The target was a DUF5082 domain-containing protein from Anaerocolumna jejuensis, with the sequence: MPWVTKFNQYASTKMKEYERLENNLIDKRKRITDKLTDARNCKGALKNKVYNMGDLSGDFLIKYENKRDDYFDRFTQIDNSFNAFLKDLNGAISQCNSKKEEWNSKIYTREWEEPEEEYNVGNQGYKKWPY

The starting design was a 76-residue minibinder: MFNFEELYEQLKELYEEIEEEAEEDYDSFSEEEEVEEYQQILEIFMEIALEALGGSGSESEEIIEKVRRRYRRLRR

This is the structural model for those sequences.
Amino acid sequence: MPWVTKFNQYASTKMKEYERLENNLIDKRKRITDKLTDARNCKGALKNKVYNMGDLSGDFLIKYENKRDDYFDRFTQIDNSFNAFLKDLNGAISQCNSKKEEWNSKIYTREWEEPEEEYNVGNQGYKKWPY
Amino acid sequence: MFNFEELYEQLKELYEEIEEEAEEDYDSFSEEEEVEEYQQILEIFMEIALEALGGSGSESEEIIEKVRRRYRRLRR
């Protein structure tokens, strides 16, 4: 009779859909971030590695270092592209979270249910008020 | 914004460029192990690009496995 709680199945379904999508995107972010860390570690190990070049001339060493620097610059550009994607992925995750919370707030509503009004002649009707 | 198909193709081209450089100009790399380490980094980047493209995990895994098998054959 007073306030009653109503369940909105559509809102519950939408909230769960965004929750699943959010979790899937978080998992994708983790896998990409872990692999990107692995690539950075491999690059760092390669950069610090000392190969036996023998007693090479300065010209050959300069050519080797220039080529190595070029490959590392290319790797940095690729890494930057993935970081930019991760930034967009974070935005998508935030959007999913916001939509999930918006639908979550609509799952349950409180509604006033008006009591049935009745006048009873010949008894104490308000004491037998149906509540 | 991101064309990960294009990025994946650029990674393949760089992988092949490293192989060609290793065959034509041995001075660019100190030894064969170094070539393999560059290629390992590129394989990881290719895996990331496939993850970014991926709707289906099974399709992405199949492509990644084919790349790994090709790499093993080239090591002979």

The site was largely helical, with nonpolar and aromatic target residues such as Leu36, Tyr71, Phe75 and Phe82 among charged ones such as Lys35, Lys49 and Arg74. The binder met it chiefly through helices 1 and 2. Nothing was assayed, so all structures and effects on binding are model predictions. Each round modified the best design so far, termed the baseline.

In round 1, E31D+E34R+I48M+G54F was predicted to be severely damaging. In the baseline, binder Ile48 on helix 2 lay against target Ile32, Lys35, Leu36 and Phe82, and binder Glu34 hydrogen-bonded to target Tyr64. The variant could not be placed reliably, and no single substitution could be blamed.

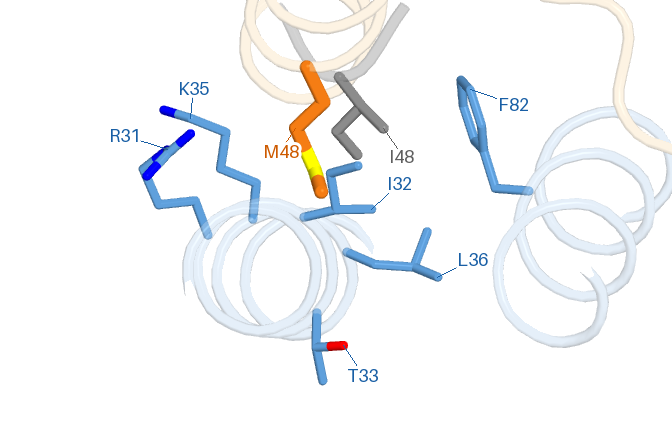
I48M overlaid on the baseline pose near target Ile32, Leu36 and Phe82, with the old side chain gray, the new one orange and target residues blue. Throughout, dashed lines are the polar contacts of just the one model drawn; only those that persist from model to model count as bonds in the text.

Computed binding also fell steeply with L11F+I48E in round 2. Binder Leu11 on helix 1 had touched target Ile78. No dependable complex emerged, perhaps because phenylalanine crowded that spot, or because glutamate brought a charge into the largely nonpolar surroundings of binder position 48.

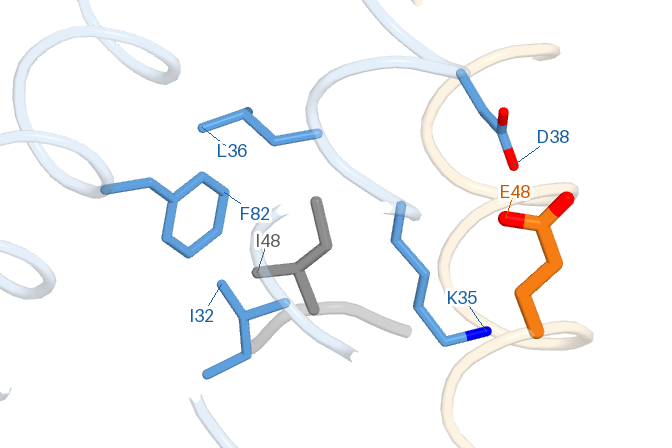
I48E overlaid on the baseline pose near target Ile32, Lys35, Leu36 and Phe82.

Round 3, L11G+E17Q+I18T+I41Y, was predicted to be highly damaging. Helix 1 gave up side chains that had met target Ile78, Arg74 and Tyr71, while a bulky ring replaced binder Ile41 beside target Cys42, Lys43 and Phe75. Either lost packing or crowding could explain why the binder's placement became uncertain.

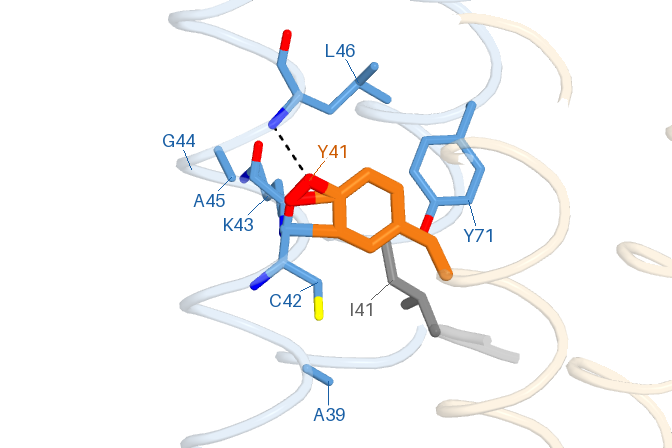
I41Y with target Cys42, Lys43 and Leu46.

With F4W+E34V+L42A+F45I in round 4, computed binding dropped sharply. Binder Phe45, in the middle of helix 2, had spanned target Ala39, Phe75, Ile78 and Phe82, and binder Leu42 had also met that Phe75. Smaller side chains may have left this patch underfilled, though there was no trustworthy structure to check.

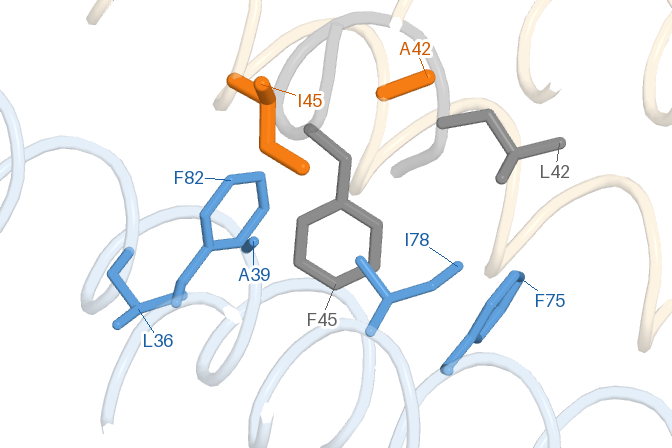
F45I+L42A overlaid on the baseline pose near target Phe75, Ile78 and Phe82.

In round 5, D27Q+E34L+I44F+F45K sent computed binding far down. The model found no convincing arrangement. Lysine in place of binder Phe45 would put a charge against a hydrophobic patch, and a ring replacing binder Ile44 might fit poorly beside target Lys35, Asp38 and Ala39.

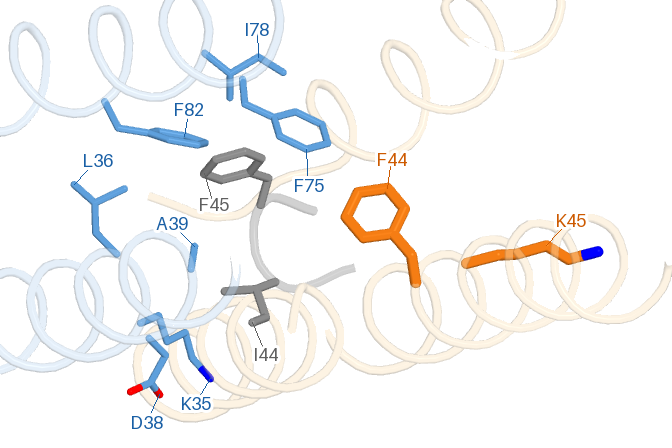
F45K+I44F overlaid on the baseline pose near target Lys35, Ala39, Phe75 and Phe82.

E31M+E34K+Y38R+I48E, in round 6, was predicted to be severely damaging. Binder Tyr38 on helix 2 had rested against target Leu46, Tyr71, Phe72 and Phe75. Both it and binder Ile48 became charged, and the unreliable complex offered no way to separate their effects.

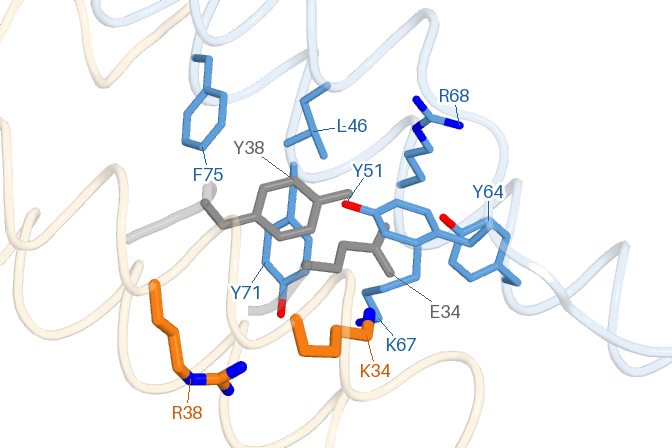
Y38R+E34K overlaid on the baseline pose near target Leu46, Tyr64 and Tyr71.

Round 7 introduced F2T+L14A+E17A+E51H, and computed binding went down greatly. Binder Phe2 had covered target Ala84, Phe85 and Asp88, and binder Leu14 had met target Tyr71 and Arg74. Binder Glu17 and Glu51 had formed salt bridges with target Arg74 and Arg31, respectively. Removing packing and charge pairs together may explain the absence of a settled pose.

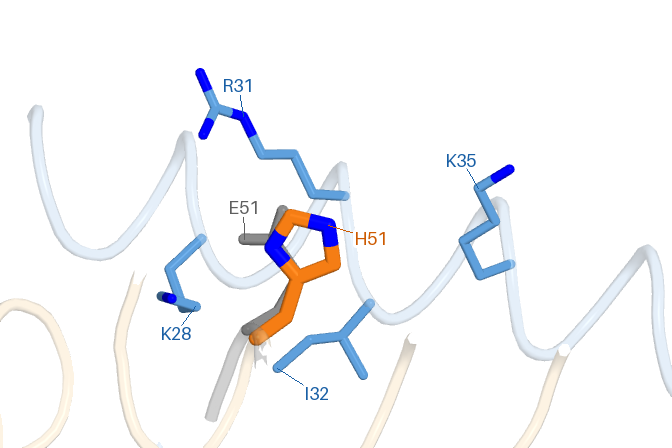
E51H with target Lys28, Arg31 and Ile32.

In round 8, F2W+E21P+F29Y+S30N was predicted to be damaging, though less severely. Binder Trp2 kept the phenylalanine's contacts and added a hydrogen bond to target Asp88, while the ring at binder position 29 moved from target Tyr71 to Met53, Phe60 and Tyr64. These contacts did not clearly explain the decline. Proline, lacking a backbone amide hydrogen, may have disturbed helix 1.

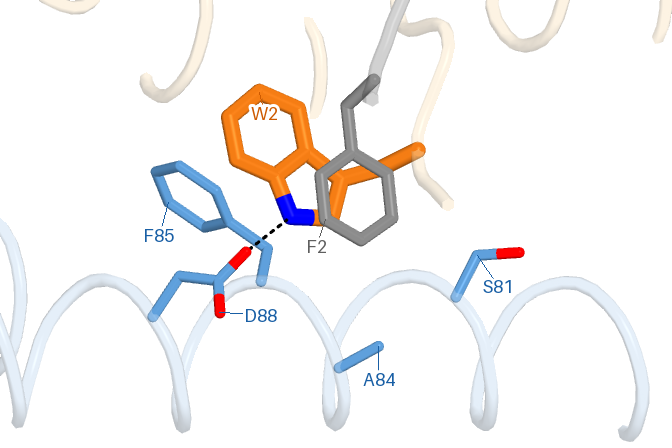
F2W with target Ala84, Phe85 and Asp88.

Computed binding fell heavily with S30W+I48Q in round 9. Binder Ser30 had only grazed target Met53 and Tyr64, and the variant had no reliable placement. Tryptophan may have been too large, or glutamine too polar for the surface that binder Ile48 had covered.

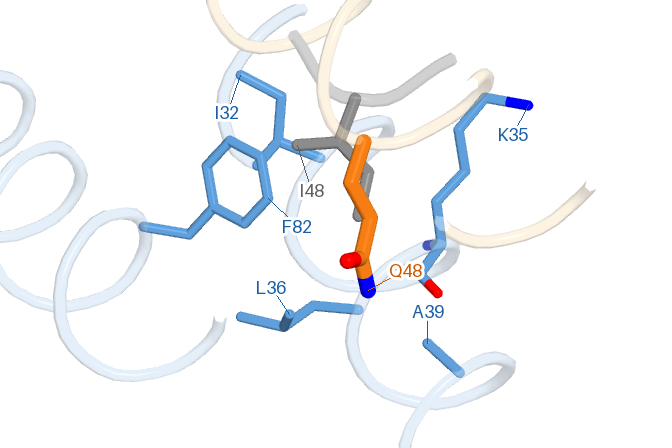
I48Q overlaid on the baseline pose near target Ile32, Leu36 and Phe82.

Round 10, E33K+F45T, was predicted to be strongly damaging. It reversed the charge of binder Glu33, which had paired with target Lys49, and replaced the ring of binder Phe45 with a small polar group. Repulsion and lost packing were both plausible, but the modelled complex was too uncertain to show either.

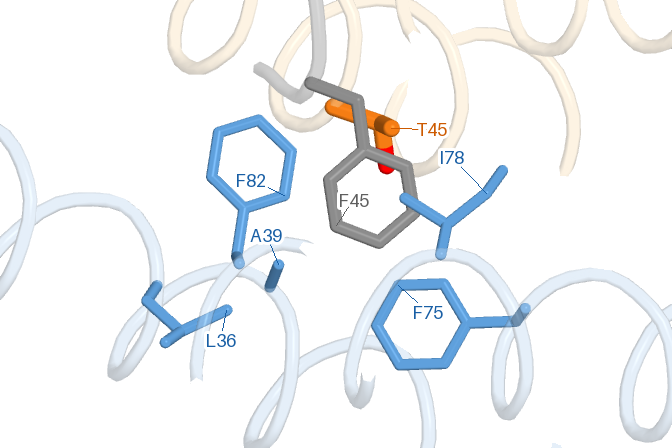
F45T with target Ala39, Phe75, Ile78 and Phe82.

In round 11, I18E+E21P+F29Y+Y38V lowered computed binding drastically. Binder Ile18, Phe29 and Tyr38 had all touched target Tyr71. Changing that cluster while placing proline in helix 1 left no credible pose, and the starting design remained the baseline.

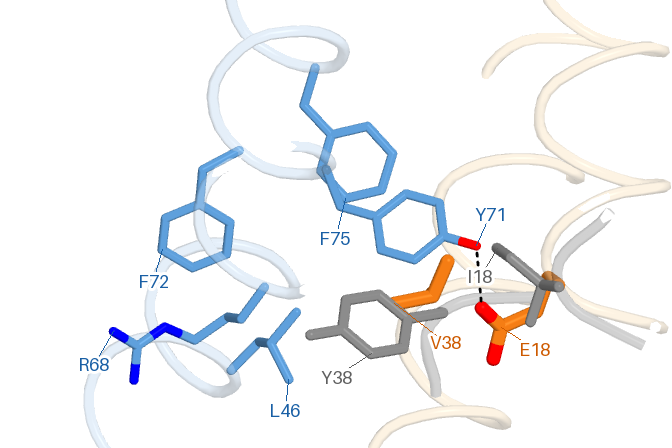
Y38V+I18E with target Leu46, Tyr71, Phe72 and Phe75.

In round 12, E17F+G54E raised computed binding greatly. Binder Glu17 had formed a salt bridge with target Arg74, whereas the phenylalanine lay against target Lys67, Asp70, Tyr71 and Arg74. Lysine and arginine have long hydrocarbon stems, so a ring can pack well even on a charged surface. Binder Glu54, in a loop, kept the glycine's backbone hydrogen bond to target Lys28. Elsewhere, binder Gln10 gained contacts with target Gln77, Ile78 and Ser81, while binder Phe4, Asp27 and Phe29 lost some packing. The new ring seemed the likelier cause, but it was not tested alone. Both substitutions were carried forward.

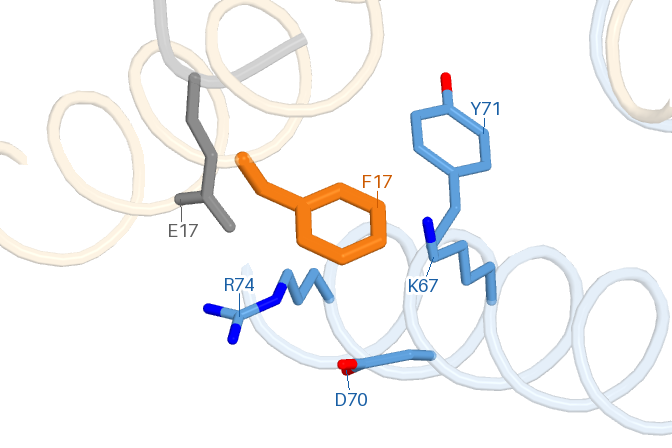
E17F with target Lys67, Asp70, Tyr71 and Arg74.

Against this baseline, L7Y+E47K in round 13 was predicted to be severely damaging. Binder Leu7 on helix 1 had touched target Phe82, and binder Glu47 on helix 2 had paired with target Lys35. The binder could no longer be placed with confidence, possibly because tyrosine was too bulky or the two lysines repelled each other.

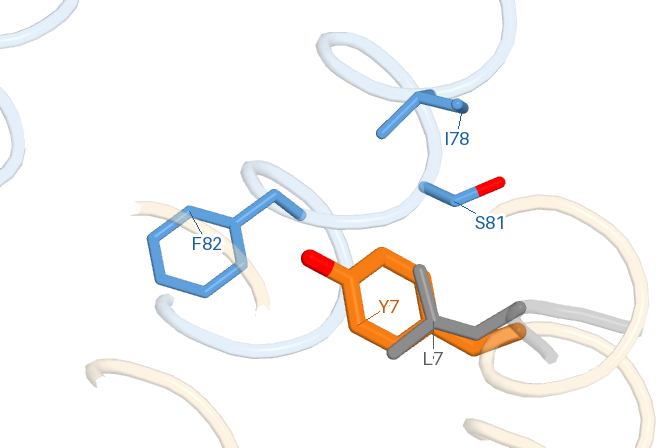
L7Y with target Ile78, Ser81 and Phe82.

Round 14, E31M+E34Q+Y38K+A52V, was predicted to be advantageous. Along helix 2, binder residue 31 moved from target Tyr51 to Met53 and Tyr64, suitable partners for a nonpolar methionine. Binder Gln34 kept the glutamate's contacts, including the hydrogen bond to target Tyr64, and also reached target Leu46. Binder Lys38 met target Leu46 and Tyr71 as the tyrosine had, presumably through its stem. Binder Val52 lost the alanine's backbone hydrogen bond to target Lys28 but touched target Phe82 as well as Phe85. The gain could not be assigned to any one substitution, and all four entered the baseline.

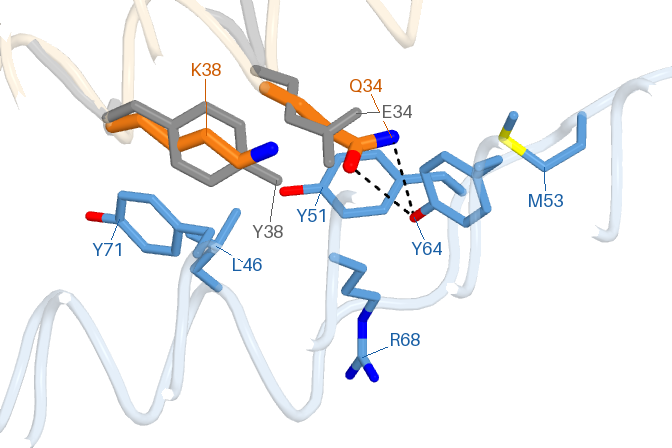
E34Q+Y38K with target Leu46, Tyr51, Tyr64 and Tyr71.

With E24D+K38R+I41A+F45S in round 15, computed binding went far down. Binder Glu24 had paired with target Lys63 and Lys67, and binder Ile41 and Phe45 had both rested on target Phe75. No reliable complex was found, plausibly because alanine and serine were too small to preserve that packing.

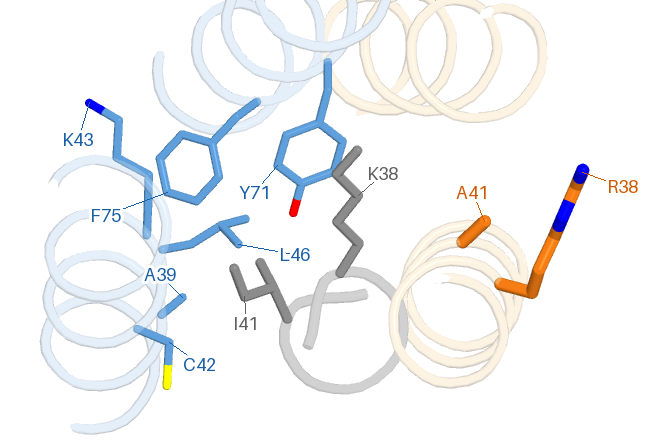
K38R+I41A overlaid on the baseline pose near target Cys42, Leu46, Tyr71 and Phe75.

L7W+E20W+M31Y+Q34S, in round 16, was predicted to be highly damaging. Binder Trp7 reached target Ile78 as well as Phe82, binder Trp20 found new partners in target Phe60, Lys63, Tyr64 and Lys67, and binder Tyr31 met target Tyr51, Phe60 and Tyr64. The short binder Ser34, however, lost the hydrogen bond to target Tyr64 and only brushed its neighbours. That loss, or strain from the larger rings, may have outweighed the added contacts.

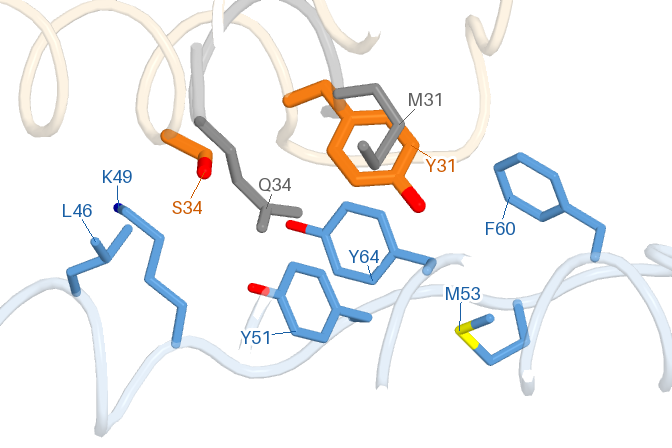
Q34S+M31Y with target Leu46, Tyr51, Phe60 and Tyr64.

Computed binding dropped steeply with L7H+E24N in round 17. Binder His7 lost the leucine's contact with target Phe82, and the neutral binder Asn24 could not keep the loop's salt bridges to target Lys63 and Lys67. The binder shifted on the target, suggesting that at least one of these positions had helped to anchor it.

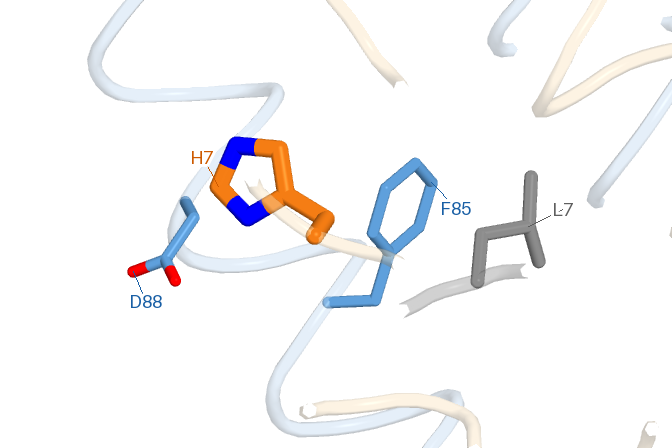
L7H near target Phe85 and Asp88, with the old binder overlaid on the new pose.

In round 18, E43I+F45Y was predicted to be tolerated, leaving computed binding about level. Binder position 43 made no lasting target contact before or after. Binder Tyr45 retained the phenylalanine's packing and added hydrogen bonds to target Lys43, Asp79 and the backbone of Phe75. These may only have repaid the cost of removing water from the polar groups. Neither substitution was carried forward.

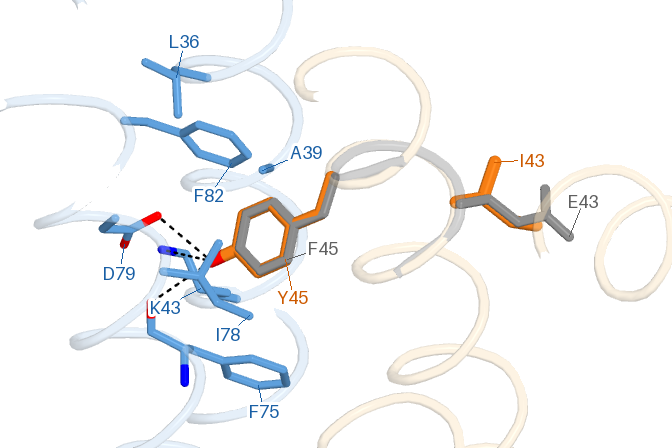
F45Y+E43I with target Lys43, Phe75, Asp79 and Phe82.

The best design overall came from round 14, carried E17F+E31M+E34Q+Y38K+A52V+G54E, and was predicted to bind far better than the start, with a confidently modelled interface: MFNFEELYEQLKELYEFIEEEAEEDYDSFSMEEQVEEKQQILEIFMEIALEVLEGSGSESEEIIEKVRRRYRRLRR

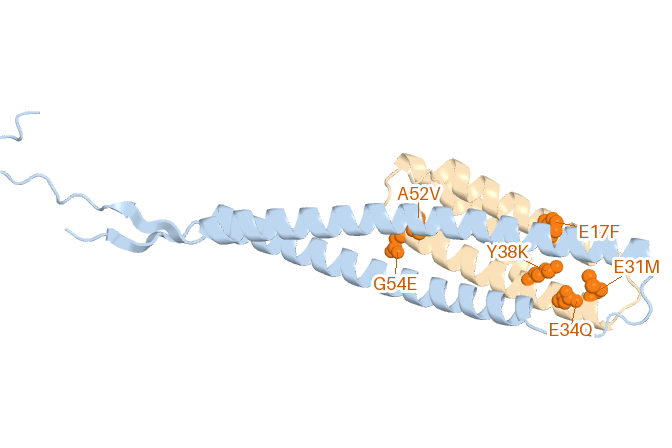
The final complex, with the target pale blue, the binder pale orange and side chains that differ from the start as orange spheres.

Since substitutions always came in groups, the preferences of single positions remain inferences. The predictions favored a hydrophobic face on binder helix 2, with Ile41, Ile48 and an aromatic ring at position 45 covering the target surface around Leu36, Phe75 and Phe82. On helix 1, they favored binder Leu7, Leu11 and Leu14, together with Phe17 against target Tyr71 and its charged neighbours. Binder Met31, Gln34, Lys38 and Val52 were favored as a set, with position 34 long and polar enough to hydrogen-bond to target Tyr64. Around this core, the preferred design kept binder Glu24, Glu33, Glu47 and Glu51 opposite basic target residues. The predictions disfavored combinations that put small or charged residues at binder position 45, polar ones at 48 or proline in helix 1, as well as those that replaced binder Leu7 or reversed the charges facing target Lys35 and Lys49.